# Reshaping a minibinder against Sigma-70 region 2

The starting design was an 83-residue minibinder that laid its third and fourth helices against a helical face of Sigma-70 region 2 from *Leptospira ellinghausenii*.

Target sequence: MYSALLLLESSSLIHLNRIYAIYKAYGNEEALRELGMLDFPKSCYYFSLLGELYSKLDPMKSKEYYTQAISYVTSPHEINSIQNRMKKLL

Starting binder: MRKSFELTELEQKLLEELIKELKKNSPEEKLEEIFEKVFDQIPYERLGKFAVYVLDRILKEKFLSPEQAVYLFTFFEAYFDKS

The predicted pose of the binder on its target:
Amino acid sequence: MYSALLLLESSSLIHLNRIYAIYKAYGNEEALRELGMLDFPKSCYYFSLLGELYSKLDPMKSKEYYTQAISYVTSPHEINSIQNRMKKLL
Amino acid sequence: MRKSFELTELEQKLLEELIKELKKNSPEEKLEEIFEKVFDQIPYERLGKFAVYVLDRILKEKFLSPEQAVYLFTFFEAYFDKS
């Protein structure tokens, strides 16, 4: 049972990866549409992606999502990565 | 309406090289070597679409472990942030 949950998380991370690539290739509107097509477990990766997608559209909302991402992090490396992204919002 | 995306011969070669090493569960150093080629040899404006193509292929074939999925996410993220 726990292995099935890990497999679901792996697929979810690959899908988030793909949406990030769509963002870079086609813009935030396309990426947000793709993100809305699937139910994603909440994670630092999910909220970090939302932070990035809103970074130009709504910097305040982007900051809120990055803050949520930090609440899911257990590693200082991940926190630093997210904080660096928040600094780029301006 | 998005236009269909076709890989160049170089991009197809890099895709197959990357997929081969991922399926072999190759060490990070080998994967980093291939990603450096991708960054150096694929035009900036095509990199995003190439990445979508790679990830679509991975999702269709479902061969990545959770650890590899996290690695790919952090690598693509860092790669796109290099500018």
């Amino acid at each position: 049972m726990y292995s099935a949950l890990l497999l679901l998380e792996s697929s979810s991370l690959i899908h988030l990866n793909r949406i990030y690539a769509i963002y870079k290739a086609y813009g935030n509107e396309e990426a947000l549409r793709e993100l809305g097509m699937l139910d994603f477990p909440k994670s630092c990766y999910y909220f970090s992606l939302l932070g990035e997608l809103y970074s130009k559209l709504d910097p305040m909302k982007s900051k809120e999502y990055y803050t949520q991402a930090i609440s899911y992090v257990t590693s200082p490396h991940e926190i630093n990565s997210i904080q660096n992204r928040m600094k780029k919002l301006l | 309406m998005r236009k269909s995306f076709e890989l160049t011969e170089l991009e197809q070669k890099l895709l197959e090289e990357l997929i081969k090493e991922l399926k072999k569960n190759s060490p990070e150093e080998k994967l980093e070597e291939i990603f450096e080629k991708v960054f150096d040899q694929i035009p900036y404006e095509r990199l995003g679409k190439f990445a979508v193509y790679v990830l679509d292929r991975i999702l269709k074939e479902k061969f990545l472990s959770p650890e590899q999925a996290v690695y790919l996410f952090t690598f693509f993220e860092a790669y796109f942030d290099k500018s």

Every structure and outcome here was computed, and none was measured.

From binder helix 3, Val52 touched target Ala21 and Ile22, Leu55 lay against target Asn17 and Arg18, and Asp56 formed a salt bridge with that arginine. Binder Ile58, Leu59, Leu64 and Ala69 gathered around target Ile14. Along helix 4, Phe73 met target Asn17, while Glu77 and Phe80 rested on target Tyr20.

## Trial 1: Ala51 to Arg, Val52 to Ser

The predicted call for these replacements was that binding fell sharply. Binder Ala51 had grazed target Ala21, and Val52 had covered Ala21 and Ile22. The variant could not be placed reliably. A bulky charge and a small polar group may both suit this nonpolar patch poorly, but their effects could not be separated.

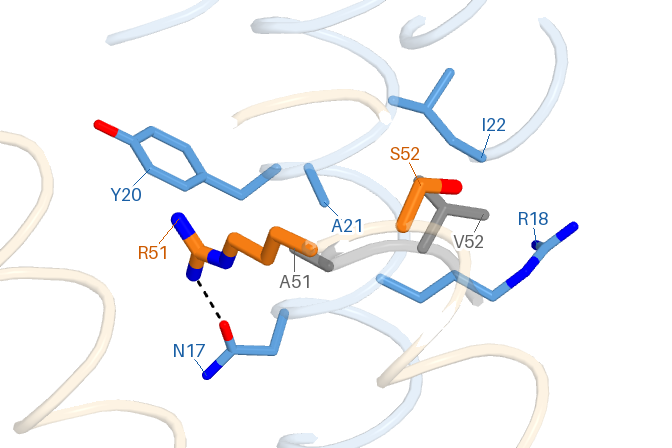
Binder Ala51 to Arg and Val52 to Ser near target Ala21 and Ile22, with old side chains gray, new ones orange and target residues blue. The close-ups each come from a single predicted structure, whose polar contacts are dashed; the text follows the consensus of the predictions, so the two can differ.

## Trial 2: Lys49 to Trp, Phe73 to Tyr

The takeaway here was that modelled binding held steady. Binder Trp49 kept the lysine's contact with target Tyr26 and added Ala25, while Tyr73 reached beyond target Asn17 to Leu13 and Tyr45. Binder Ile58 lost target Ile14, however, so gains and losses may have cancelled.

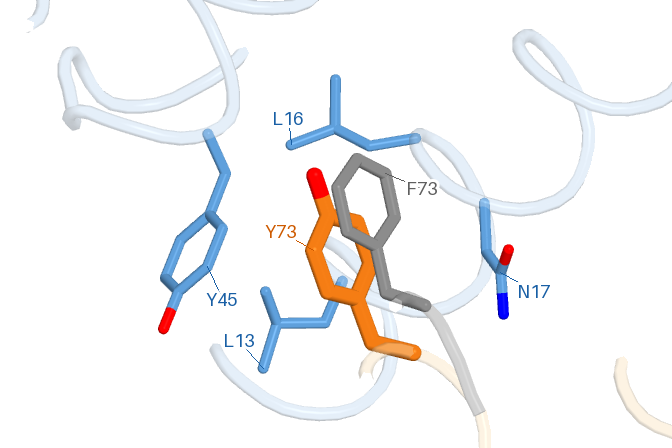
Binder Phe73 to Tyr beside target Leu13, Asn17 and Tyr45.

## Trial 3: Leu55 to Val, Asp56 to Val

Set against the best design so far, this variant was predicted to bind less well. Both original residues had touched target Arg18, and no dependable pose emerged without them. Valine is shorter than leucine and cannot form aspartate's salt bridge, so either replacement could have been responsible.

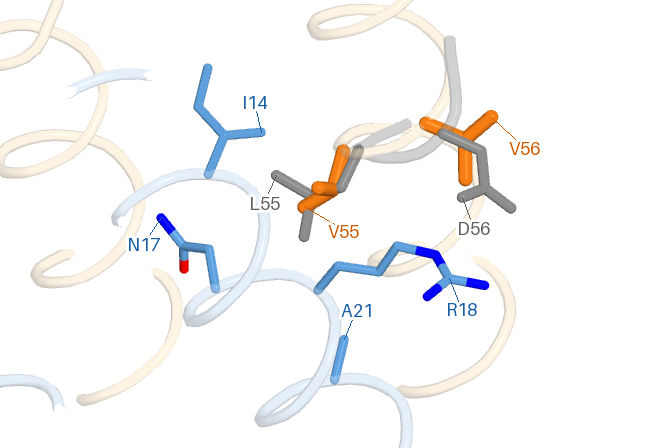
Binder Leu55 to Val and Asp56 to Val, laid onto the earlier pose near target Asn17 and Arg18.

## Trial 4: Arg2 to Leu, Phe73 to Leu

The computed call was flat binding. Binder Leu2 gave up the arginine's salt bridge to target Glu30 but lay against Ile22, Tyr26 and Glu30. Binder Leu73 stayed on target Asn17, adding a backbone hydrogen bond. Neither the charge nor the ring appeared essential in this combination.

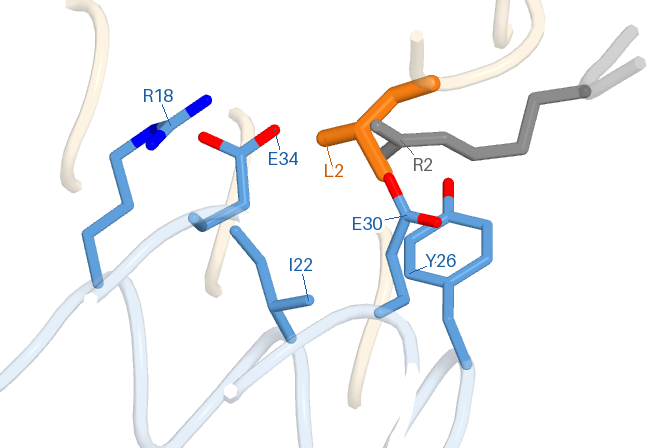
Binder Arg2 to Leu near target Ile22, Tyr26 and Glu30, with the old binder laid onto the new pose.

## Trial 5: Phe73 to Thr

The takeaway for threonine was essentially unchanged predicted binding. Like the phenylalanine, binder Thr73 touched target Asn17, but it also hydrogen-bonded to it and reached Tyr45. Polar contact may have made up for the lost ring.

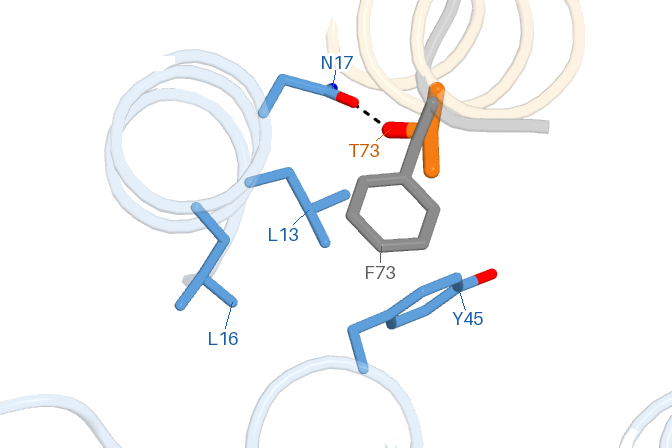
Binder Phe73 to Thr beside target Asn17 and Tyr45.

## Trial 6: Phe73 to Met, Asp81 to Ile

Compared with the best design so far, this variant was indistinguishable in modelled binding. Binder Met73 kept target Asn17 and added Leu16 and Tyr45. Binder Asp81 had only brushed target Lys24, and Ile81 found no lasting partner. Position 73 seemed to accept varied side chains, all of which stayed on Asn17.

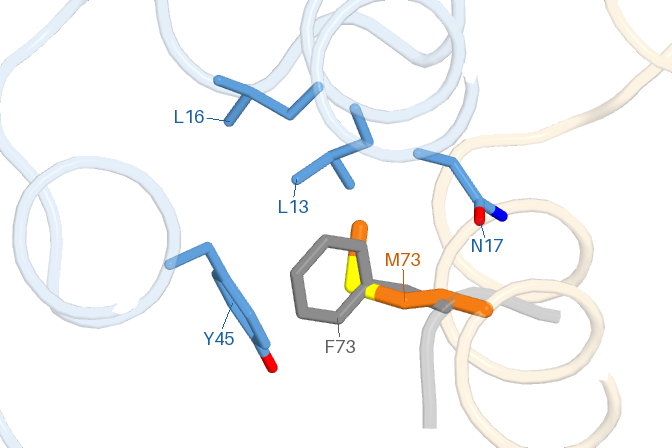
Binder Phe73 to Met among target Leu16, Asn17 and Tyr45.

## Trial 7: Val52 to Phe, Glu77 to Lys

The call for this pair was that predicted binding went down. Binder Val52 had fitted against target Ala21 and Ile22, and Glu77 had paired with target Arg85. The variant's placement was uncertain. Phenylalanine may have crowded the patch, or lysine may have been repelled by the arginine.

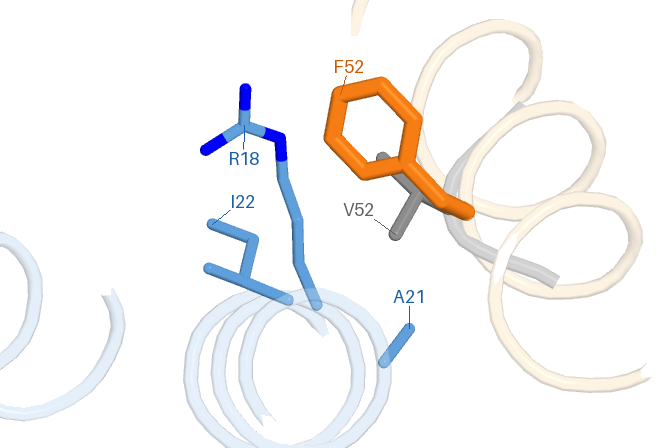
Binder Val52 to Phe near target Arg18, Ala21 and Ile22.

## Trial 8: Glu77 to Met

The takeaway for methionine was that computed binding improved. Binder Met77 stayed on target Tyr20 and traded the salt bridge with Arg85 for packing and a backbone hydrogen bond. Binder Val70, Phe76 and Asp81 also gained contacts, with target Tyr45, Asn17 and Lys88 respectively, although Ala69 lost its hydrogen bond to Asn17.

A flexible, nonpolar chain plausibly suited the tyrosine ring and the arginine's hydrocarbon stem better than a charge did. Met77 was carried forward.

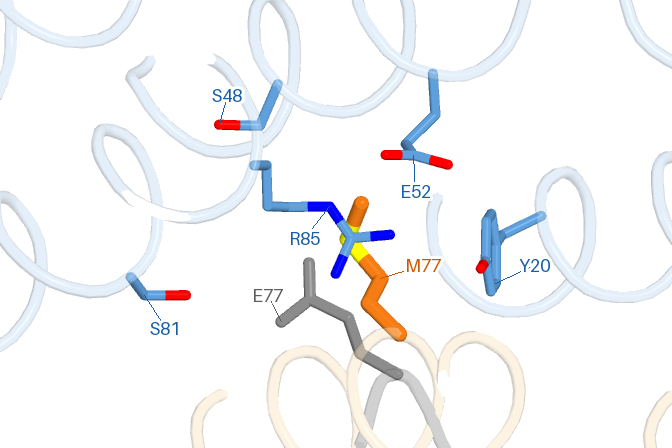
Binder Glu77 to Met among target Tyr20, Glu52 and Arg85.

## Trial 9: Arg2 to Leu, Val70 to Gln

Against the best design so far, this variant's predicted binding was superior. Binder Gln70 kept the valine's contact with target Tyr45 and extended to Leu13. Position 2 had no persistent target contact before or after. The glutamine's reach is a plausible explanation, though it was not tested alone. Both replacements were kept.

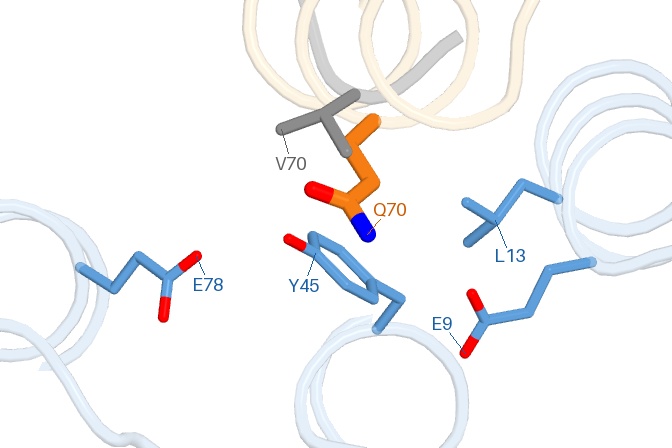
Binder Val70 to Gln beside target Leu13 and Tyr45.

## Trial 10: Met1 to Ser, Pro66 to Leu

The modelled call was that binding went up. Binder Pro66 had by now only skimmed target Ser10 and Leu13, whereas Leu66 settled against Glu9 and Ser10. Neighboring Ser65 gained a backbone hydrogen bond to target Ser10, and binder Phe73 and Phe76 picked up target Leu13 and Tyr20 respectively.

Leucine may have seated the start of helix 4 more closely. Position 1 stayed off the interface, but its contribution could not be excluded. Both replacements were carried forward.

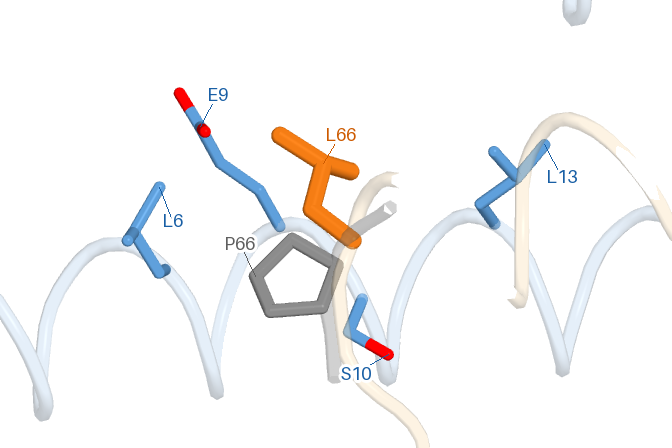
Binder Pro66 to Leu near target Glu9, Ser10 and Leu13.

## Trial 11: Leu55 to Val

The takeaway for this replacement was that predicted binding deteriorated. Binder Val55 touched the same target residues as the leucine: Ile14, Asn17 and Arg18. Some contacts appeared elsewhere, but binder Leu64 and Ser65 lost their backbone hydrogen bonds to target Ser10, and Leu59 left target Ser11.

The shorter, beta-branched valine may have filled the site less well and shifted the binder. It could also have contributed to the decline in trial 3.

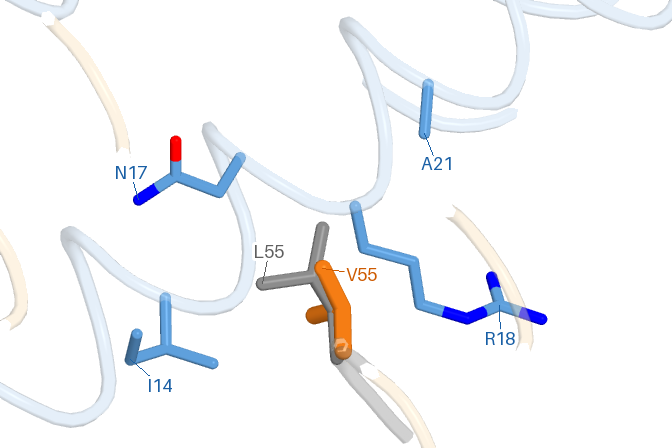
Binder Leu55 to Val facing target Ile14, Asn17 and Arg18.

## Trial 12: Glu9 to Pro, Pro27 to Ser

This variant matched the best design so far in computed binding. Binder position 9, in helix 1, and position 27, in a loop, made no sustained target contact in either form, which probably explains the lack of effect.

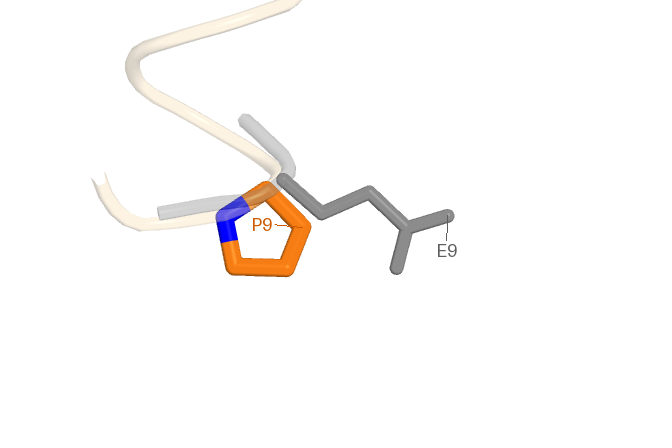
Binder Glu9 to Pro, with no target residue close enough to draw.

## Trial 13: Thr74 to Pro, Phe76 to Ala

The call here was a steep drop in predicted binding. Binder Phe76 had lain across target Asn17 and Tyr20, which alanine scarcely reached. Position 74 stayed out of contact, but a mid-helix proline removes a backbone hydrogen bond and could have distorted helix 4. Binder Phe73 also lost target Leu13. Either replacement, or both, may have done the damage.

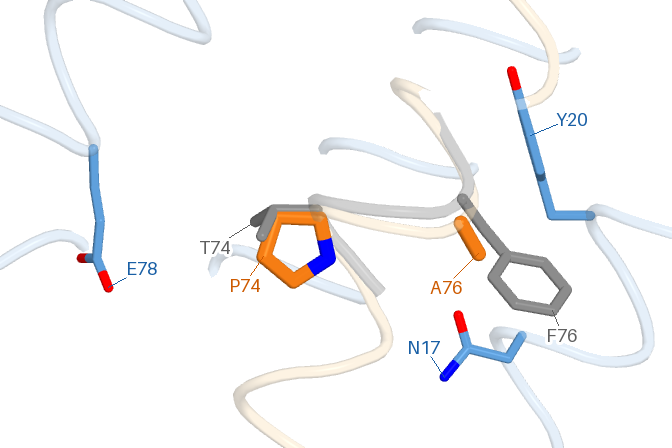
Binder Thr74 to Pro and Phe76 to Ala, with target Asn17, Tyr20 and Glu78.

## Trial 14: Met77 to Ile, Asp81 to Tyr

The takeaway was that modelled binding deteriorated greatly. Binder Met77 had spanned target Tyr20, Glu52 and Arg85, while isoleucine retained only Tyr20. Binder Tyr81 leaned on target Arg85 and Lys88 but forfeited the aspartate's salt bridge to Lys88. Being nonpolar may not be enough at position 77 without methionine's reach, although the lost charge pair could also explain the result.

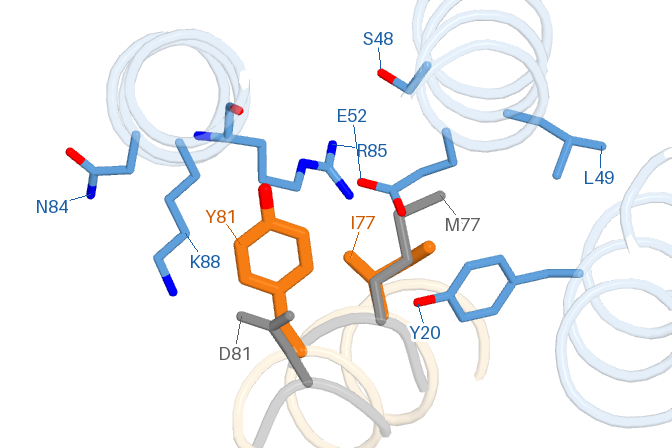
Binder Met77 to Ile and Asp81 to Tyr near target Tyr20, Glu52, Arg85 and Lys88.

## Trial 15: Asp56 to Glu, Thr74 to Asn

Beside the best design so far, this variant was predicted to bind about equally well. Binder Glu56 preserved the packing and salt bridge with target Arg18, suggesting that either acid could serve. Binder Asn74 only grazed target Tyr45 and Glu78, where the threonine had made no regular contact.

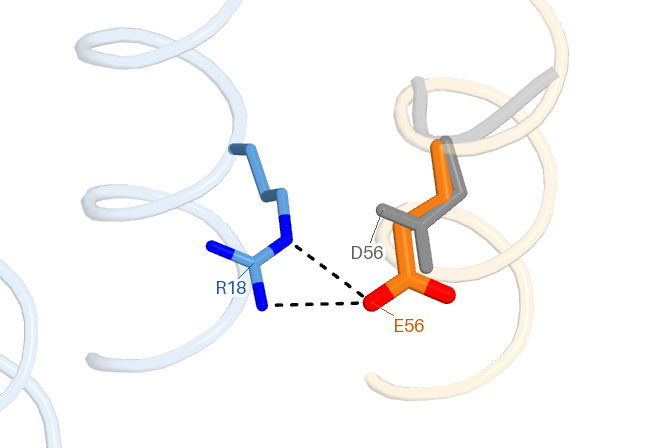
Binder Asp56 to Glu beside target Arg18.

## Trial 16: Ile19 to Val, Ser83 to Asn

The call for these replacements was flat predicted binding. Neither binder position, in helix 1 or at the chain's end, engaged the target before or after, so little change at the interface was to be expected.

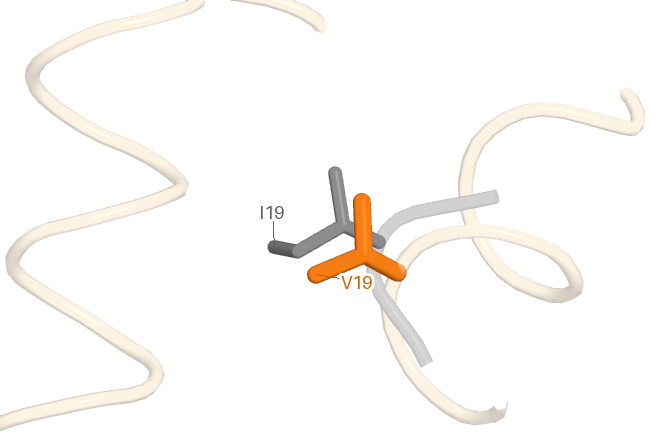
Binder Ile19 to Val, with no target residue near enough to show.

## The final design

The best design overall came from trial 10 and carried Met1 to Ser, Arg2 to Leu, Pro66 to Leu, Val70 to Gln and Glu77 to Met. It was predicted to bind far better than the start, with a confidently modelled interface.

Final binder: SLKSFELTELEQKLLEELIKELKKNSPEEKLEEIFEKVFDQIPYERLGKFAVYVLDRILKEKFLSLEQAQYLFTFFMAYFDKS

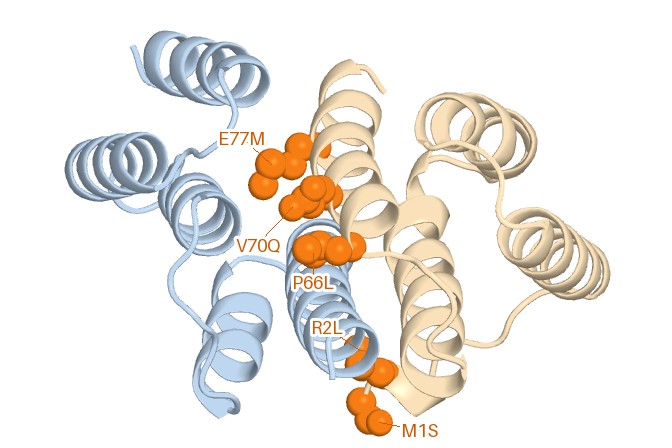
The final complex, with the target pale blue, the binder pale orange and side chains that differ from the start as orange spheres.

## What this target wants

On binder helix 3, the predictions favored leucine at 55 against target Ile14, Asn17 and Arg18, the clearest isolated result on that helix. They were also consistent with a compact nonpolar residue at 52, over target Ala21 and Ile22, and either acid at 56, facing target Arg18.

On helix 4, they favored long, flexible methionine at 77, between target Tyr20 and Arg85. Evidence from paired replacements supported leucine at 66 by target Ser10, glutamine at 70 by target Leu13 and Tyr45, phenylalanine at 76 over target Asn17 and Tyr20, and aspartate at 81 near target Lys88. Position 73 tolerated aromatic, aliphatic and small polar side chains.

The predictions argued against shortening binder Leu55 to valine. Less certainly, since these came in pairs, they discouraged arginine at 51, serine or phenylalanine at 52, valine at 56, proline at 74, alanine at 76, lysine or isoleucine at 77, and tyrosine at 81.